User: How does this 70-residue minibinder sit on its target, the abasic site processing protein from Clostridia?

Target: MCGRYYIDDETAPVITGHHNEFAEELFTWGFPGFGSKSLIINARAETAMEKRTFKDSVRTRRCAVPATGFYEWNSEKEKYTFQNPDGSICFLAGFYKEYEEGPRFVILTTEANDSMKSVHNRMPLVLDRQELDAWLFDDDQTELILRKVPGPLKKDTEYEQQSLPFTNM

Starting design: QRLRGVRRKVSIDEVAERFQRAGYVAKAPLKSDVETDDPDFQVVSRARARALMAEARDARDQVILDILAQ

The two are predicted to dock like this:
Amino acid sequence: MCGRYYIDDETAPVITGHHNEFAEELFTWGFPGFGSKSLIINARAETAMEKRTFKDSVRTRRCAVPATGFYEWNSEKEKYTFQNPDGSICFLAGFYKEYEEGPRFVILTTEANDSMKSVHNRMPLVLDRQELDAWLFDDDQTELILRKVPGPLKKDTEYEQQSLPFTNM
Amino acid sequence: QRLRGVRRKVSIDEVAERFQRAGYVAKAPLKSDVETDDPDFQVVSRARARALMAEARDARDQVILDILAQ
């Protein structure tokens, strides 16, 4: 890196939709929280349309975070990675708002489906390809997508997979 | 330099190829570490948010640099 750009630890690439075209933008994670040093980083899909803090953003400024997968720790601090079973990238539903310092985004969560609930009771609102289009371009589909149950995910752990033969003995 | 206002037209196939090449894995931090009156908010400290993003720093930075090189 030649030093032309400063990449801080809060910035992530996101996908937005404008005039039936996808765009990639760089947003900062989290809305300003209730204290000067806190950030709201997730919002529950079940209530986002009702919360004053989120409702305008989720209705009019939706985005999606691309990633090859996501990870989380269970109650025993074992790390699990989750990916689409077919190897396609994940798109995590979110929304954004403009602040003086630049745009910021929040990721939507929903109840964990059967493929994830053994690790955590919440999961990101993962979009399939048709839902991605509707999420970014079709306001009338927003409420339906917020209520969807995400498709099953492939769960992997380096430690658990390597230890299963020994723990079964 | 700051990265404000970056926006580039993209296809989803292009995005998929770049993210697969970089191996970017997002953190799904589903637990608050800051006290809040409303459980519908997932709230963390700014320091914690930075730490979570830093776990994927190399892949995330590669994707950002690829965007800027276009």
């Amino acid at each position: 890196m030649c030093g032309r750009y400063y990449i801080d630890d809060e910035t992530a690439p996101v996908i937005t939709g404008h005039h039936n075209e996808f765009a990639e933008e760089l947003f900062t994670w989290g809305f300003p929280g209730f204290g000067s040093k806190s950030l709201i980083i997730n919002a529950r899909a079940e209530t986002a349309m009702e919360k004053r803090t989120f409702k305008d953003s989720v209705r009019t400024r939706r985005c999606a975070v691309p990633a090859t997968g996501f990870y989380e720790w269970n109650s025993e601090k074992e790390k699990y990675t989750f990916q689409n079973p077919d190897g396609s990238i994940c798109f995590l539903a979110g929304f954004y708002k403009e602040y003086e310092e630049g745009p910021r985004f929040v990721i939507l969560t929903t109840e964990a489906n059967d493929s994830m609930k053994s690790v955590h009771n919440r999961m990101p609102l993962v979009l399939d390809r048709q839902e991605l289009d509707a999420w970014l371009f079709d306001d009338d589909q927003t409420e339906l997508i917020l209520r969807k149950v995400p498709g099953p995910l492939k769960k992997d752990t380096e430690y658990e997979q390597q230890s299963l033969p020994f723990t079964n003995m | 330099q700051r990265l404000r206002g970056v926006r580039r037209k993209v296809s989803i196939d292009e995005v998929a190829e770049r993210f697969q090449r970089a191996g970017y894995v997002a953190k799904a931090p589903l637990k608050s570490d800051v006290e809040t009156d409303d459980p519908d908010f997932q709230v963390v400290s700014r320091a914690r948010a930075r730490a979570l993003m830093a776990e994927a720093r190399d892949a995330r930075d590669q994707v950002i640099l690829d965007i800027l090189a276009q």

Advisor: It wraps across a broad surface. Two short strands pair with the target's backbone, one at target Phe22 to Glu24, the other at Leu39 to Asn42. The binder's first helix covers a hydrophobic patch, the following loop runs along target Thr68 to Tyr71, and its second helix lies over target Ile7, Trp29 and the acidic Asp9 and Glu10. These structures, and the effect of every swap, are computed predictions rather than measurements.

User: Tell me whether Lys9→Asn in the binder affects binding.

Advisor: It doesn't appear to in the prediction. This first-strand residue loses its salt bridge to target Glu21 but stays against it, and gains a backbone hydrogen bond with target Phe22. The charge seems dispensable, and the starting design stands.

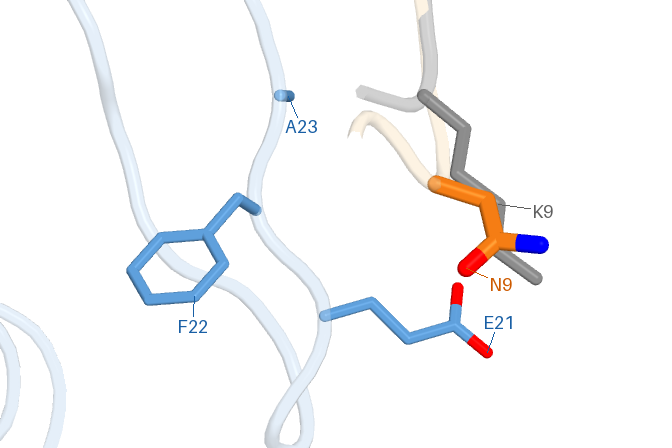
Binder Lys9→Asn, with the old side chain gray, the new one orange, and target Glu21, Phe22 and Ala23 blue. In every panel, a dashed line is a polar contact in that particular model; the text follows the consensus of the predictions, so the two can differ.

User: How does Arg57→His look for binding?

Advisor: Unremarkable, with predicted binding unchanged, so it isn't kept. Arginine reaches from the second helix to form a salt bridge with target Asp9, which the shorter, mostly neutral histidine only grazes. Binder Arg60 also pairs with that aspartate, perhaps cushioning the loss.

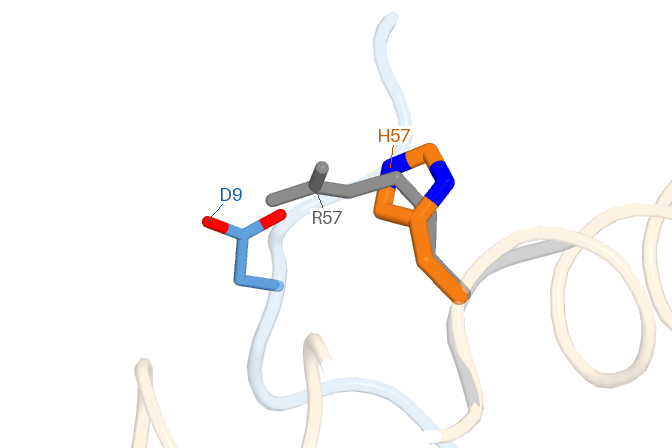
Binder Arg57→His beside target Asp9.

User: What's the binding outcome of Tyr24→Gln with Asp38→Val?

Advisor: A predicted reduction, so both are dropped. Binder Tyr24 rests on target Ala67 and hydrogen-bonds through its backbone to target Thr68, while binder Asp38 forms a salt bridge with target Lys51. Neither replacement holds a lasting contact. Losing either loop anchor could explain the decline.

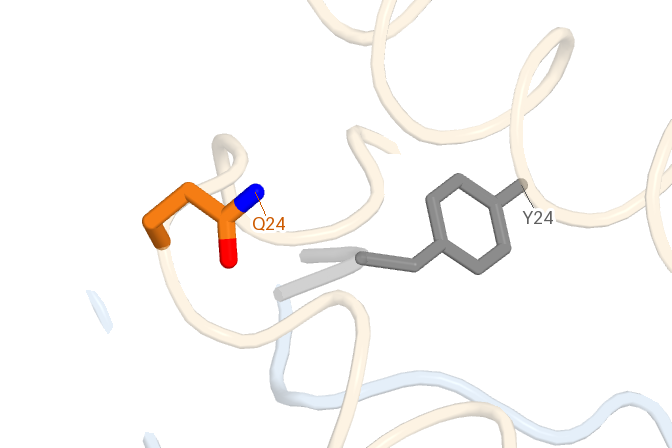
Binder Tyr24→Gln, with the old binder overlaid on the new pose and no target residue near enough to draw.

User: I'm thinking about Glu55→Gln for the binder. Worth it?

Advisor: Not for binding; no change is expected. Both side chains lie against target Tyr71 and hydrogen-bond to it, so this second-helix contact apparently needs no negative charge.

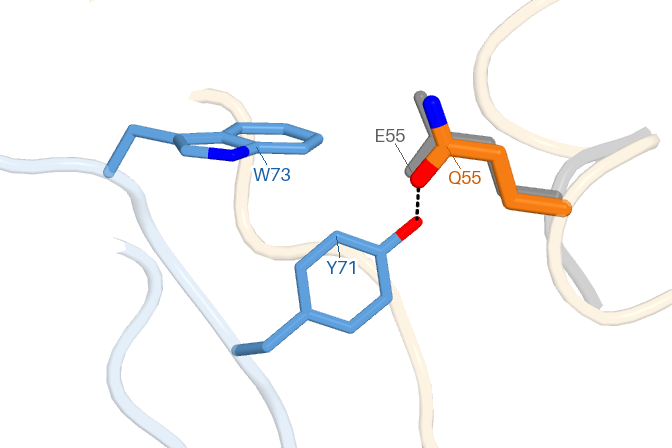
Binder Glu55→Gln with target Tyr71 and Trp73.

User: Does the Arg46→Glu design bind less well than the best design so far?

Advisor: No, it is predicted to bind about as well, and the starting design stays. Glutamate keeps the backbone hydrogen bond with target Lys37 and the packing against target Lys37 and Leu39. It loses a hydrogen bond to the backbone of target Ser36, but also removes a positive charge near target Arg104. Those effects may offset each other.

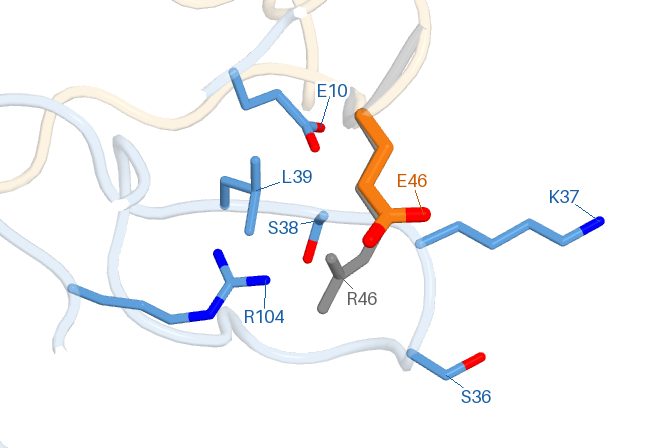
Binder Arg46→Glu among target Glu10, Ser36, Lys37, Leu39 and Arg104.

User: Tell me whether Val10→Trp with Val25→Gln affects binding.

Advisor: It seems to: modelled binding weakens, and neither is kept. Tryptophan still touches target Ala23 and Glu24 but loses valine's packing and backbone hydrogen bond with target Phe22. Nearby, binder Arg8 loses its backbone bond and salt bridge to target Glu24, suggesting that the bulky ring disturbs the strand pairing. However, binder Gln25 only skims the surface around target Gly69 to Tyr71, where valine nestles, so either swap could be responsible.

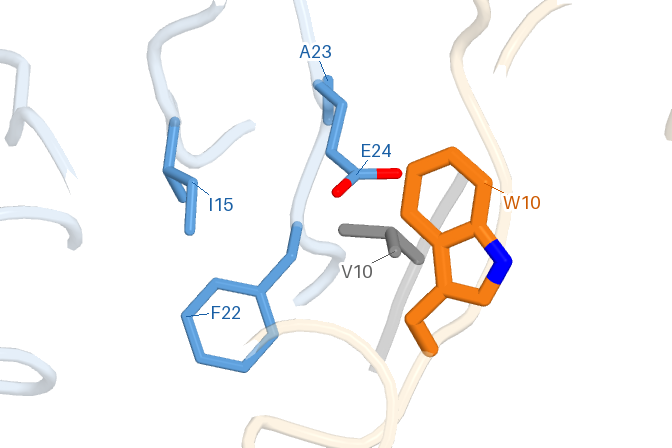
Binder Val10→Trp with target Ile15, Phe22, Ala23 and Glu24.

User: How does Ile64→Met look for binding?

Advisor: Essentially unchanged in the prediction, so isoleucine stays. Methionine keeps the second helix's contacts with target Ile7, Thr11 and Leu26 and adds target Pro13, while binder Leu65 slips off target Ile7. Either hydrophobic side chain seems to fill this spot.

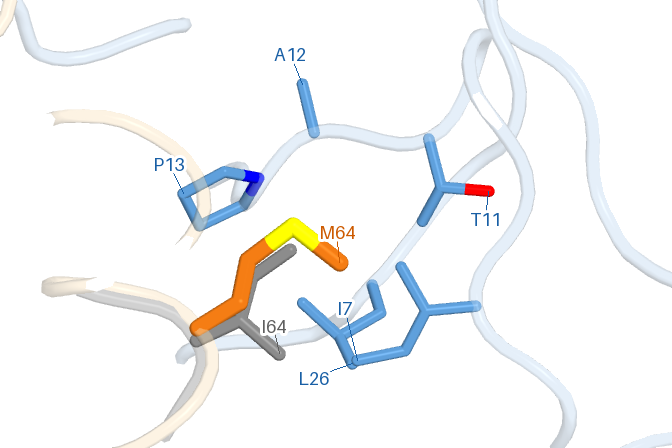
Binder Ile64→Met with target Ile7, Thr11, Pro13 and Leu26.

User: What's the binding outcome of Leu3→Tyr plus Val6→Lys?

Advisor: No meaningful shift is predicted, and neither carries forward. Tyrosine keeps leucine's contact with target Leu26 but not with target Ile7. Lysine merely brushes target Glu24 to Leu26, whereas valine sits against that leucine. The exact packing of this end of the binder may matter little.

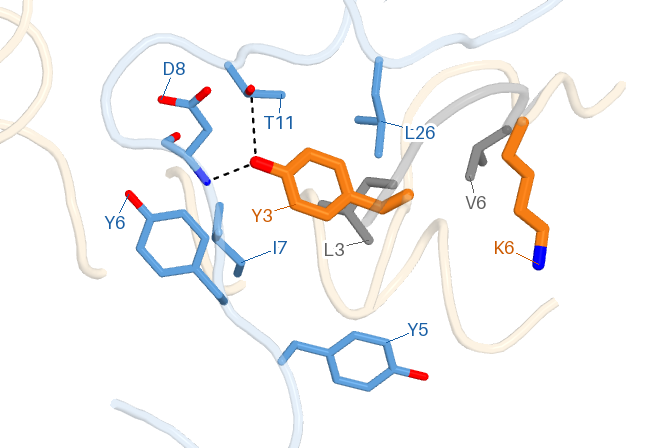
Binder Leu3→Tyr and Val6→Lys near target Tyr5, Ile7 and Leu26.

User: I'm considering Met53→Asn. Worth it?

Advisor: Not for binding, which is expected to stay level. Methionine spans target Asp9 to Ala12 and Trp29. The smaller asparagine still touches target Asp9 and Trp29, and its amide hydrogen-bonds to the backbone of target Asp9 and Thr11, plausibly making up for the lost packing.

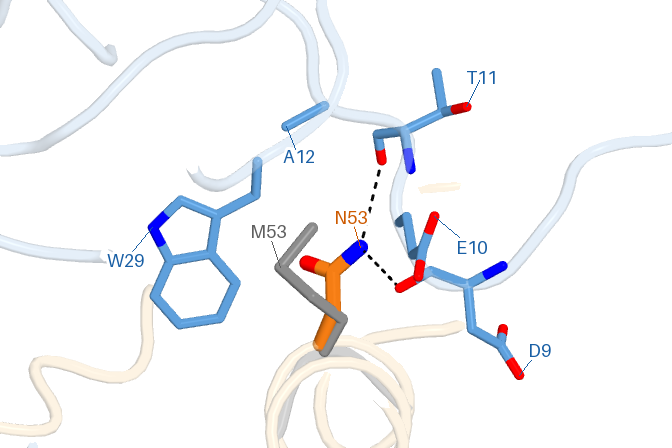
Binder Met53→Asn with target Asp9 to Ala12 and Trp29.

User: Does the Ile67→Leu design bind less well than the best design so far?

Advisor: No, it is predicted to bind far better, and it becomes the best design so far. Both residues, near the end of the second helix, lean on target Glu24, so the local contacts don't explain the large gain. Elsewhere, binder Leu30 picks up target Glu72 and Met123, and binder Ala49 meets target Trp29, while some contacts disappear, including binder Arg8's salt bridge. Leucine generally suits helices better than isoleucine, which branches close to the backbone, and that might help.

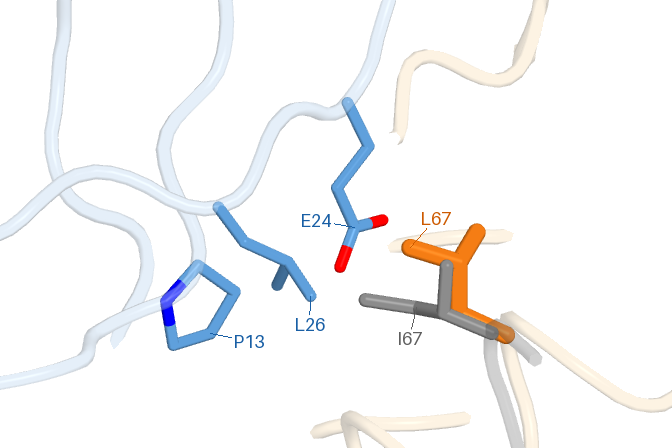
Binder Ile67→Leu with target Pro13, Glu24 and Leu26.

User: Tell me whether adding Phe41→Val and Gln42→Thr affects binding.

Advisor: It seems to: predicted binding improves, and both join binder Leu67. In the second strand, valine keeps target Phe54 and trades target Phe34 and Thr53 for Ile40. Threonine retains the backbone pairing with target Ile41, extends it to target Asn42, and makes a further hydrogen bond to that asparagine. Branching near the backbone favors strands, so both may steady the pairing, though neither can be credited alone.

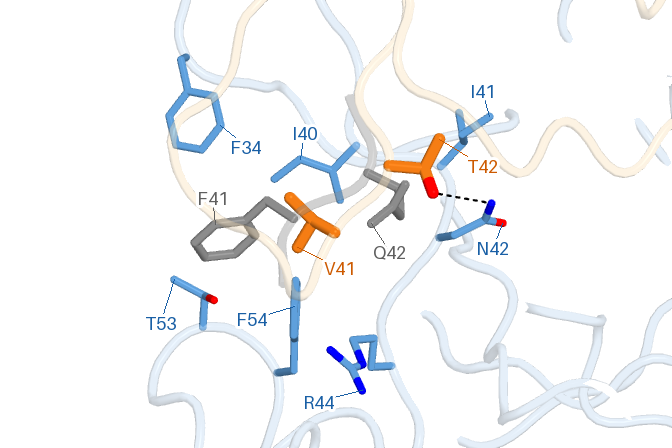
Binder Phe41→Val and Gln42→Thr with target Phe34, Ile40, Ile41, Asn42 and Phe54.

User: How does Leu30→Tyr with Asp38→Val look for binding?

Advisor: Poor; computed binding deteriorates, and the pair is dropped. Tyrosine keeps target Glu72, His120 and Arg122 but loses leucine's contact with target Met123. Valine touches target Phe34 in place of the salt bridge to target Lys51. Both designs containing Asp38→Val fare worse, which suggests that bridge matters, but the swap never appears alone.

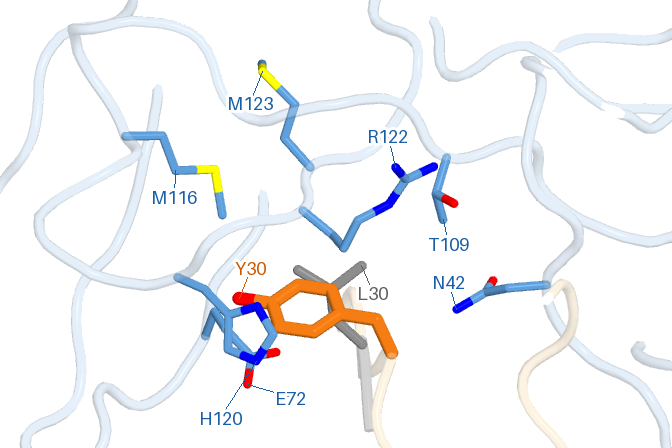
Binder Leu30→Tyr with target Glu72, His120, Arg122 and Met123.

User: What's the binding outcome of Lys27→Pro?

Advisor: A predicted improvement, and it carries forward. This loop position gives up a salt bridge to target Glu72, stays against target Tyr71 and gains target Trp29. Proline's nonpolar ring suits aromatic neighbors, and its rigidity may hold the loop in its bound shape.

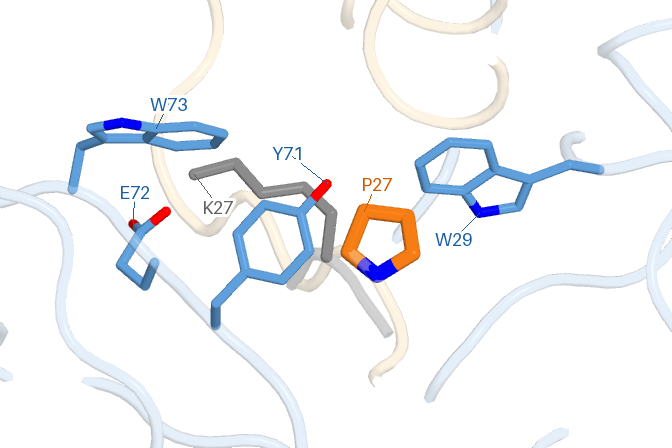
Binder Lys27→Pro with target Trp29, Tyr71, Glu72 and Trp73.

User: I'm thinking about Val25→Asn. Worth it?

Advisor: Not for binding; no change is expected, so valine stays. Asparagine loses the packing against target Phe70 and Tyr71 but remains on target Gly69 and hydrogen-bonds to its backbone. A polar residue can evidently fit here. That hints at tryptophan as the problem in the earlier Val10→Trp and Val25→Gln pair, although glutamine may behave differently from asparagine.

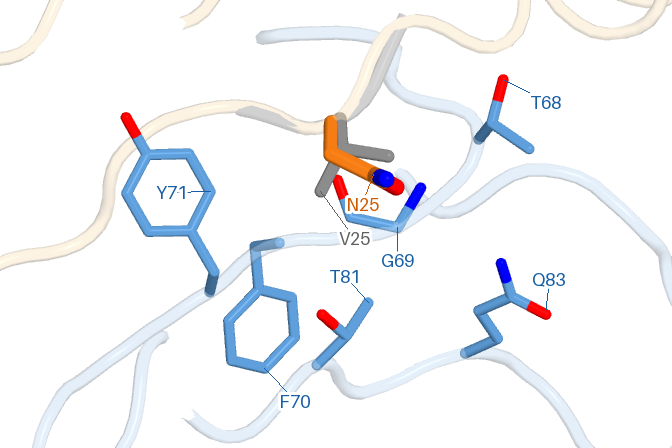
Binder Val25→Asn with target Thr68, Gly69, Phe70 and Tyr71.

User: Does the Ala26→Phe design bind less well than the best design so far?

Advisor: No, about as well in the prediction, and alanine is retained. The backbone hydrogen bonds with target Gly69 and Tyr71 persist, while the ring reaches a hydrophobic pocket of target Trp29, Val65, Leu92, Phe105 and Ile107. The contacts leave it unclear why that extra packing brings no gain.

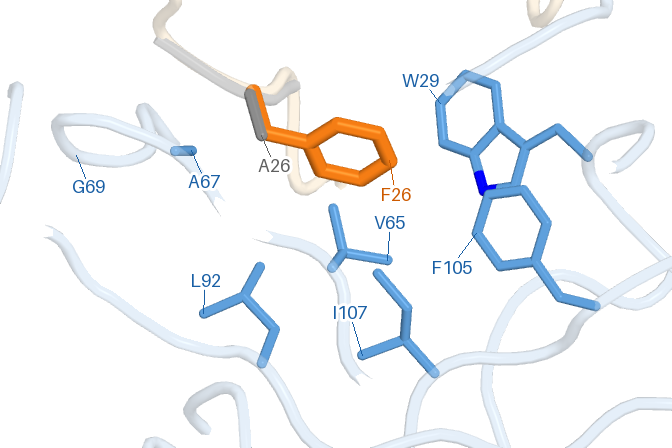
Binder Ala26→Phe among target Trp29, Val65, Leu92, Phe105 and Ile107.

User: Tell me whether Asp61→Glu affects binding.

Advisor: It isn't predicted to, so aspartate stays. Either acid rests against target Ile7, and the longer side chain finds no new partner.

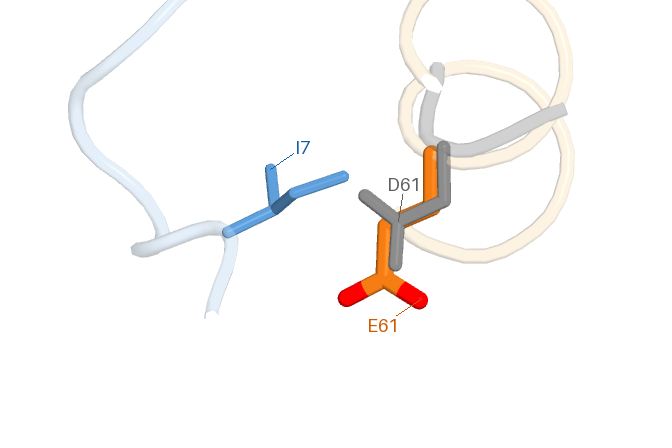
Binder Asp61→Glu beside target Ile7.

User: Which design comes out best overall?

Advisor: The one combining Lys27→Pro, Phe41→Val, Gln42→Thr and Ile67→Leu. It is predicted to bind far better than the start, with a confidently modelled interface.

Final design: QRLRGVRRKVSIDEVAERFQRAGYVAPAPLKSDVETDDPDVTVVSRARARALMAEARDARDQVILDLLAQ

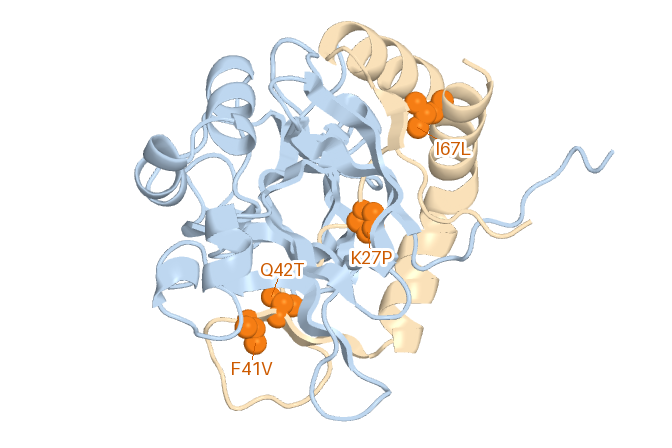
The whole final complex, with the target pale blue, the binder pale orange, and binder Pro27, Val41, Thr42 and Leu67 as orange spheres.

User: So what does this target want from a binder?

Advisor: The predictions favor backbone pairing supported by side chains that suit the local shape. On the binder, that means leucine at helical position 67, the compact valine and threonine together at strand positions 41 and 42, and proline at 27 against target Trp29 and Tyr71.

The best design also sets binder Ile12, Val15 and Phe19 on the hydrophobic patch around target Phe22 and Pro66, binder Asp40 by target Lys51, and binder arginines by target Asp9 and Glu10, though these contacts are mostly untested. Binder position 64 accepts either hydrophobic residue tried, and 25 and 53 tolerate an asparagine that bonds to the target's backbone. The original charges at binder positions 9, 46, 55 and 57 each appear optional.

The predictions disfavor the paired swaps that disrupt the backbone bonds at binder Val10 or Tyr24, or remove binder Asp38's salt bridge. The cautious choice is to keep a small hydrophobic residue at 10, tyrosine at 24, leucine at 30 and an acid at 38, and to avoid adding bulk merely to gain contacts.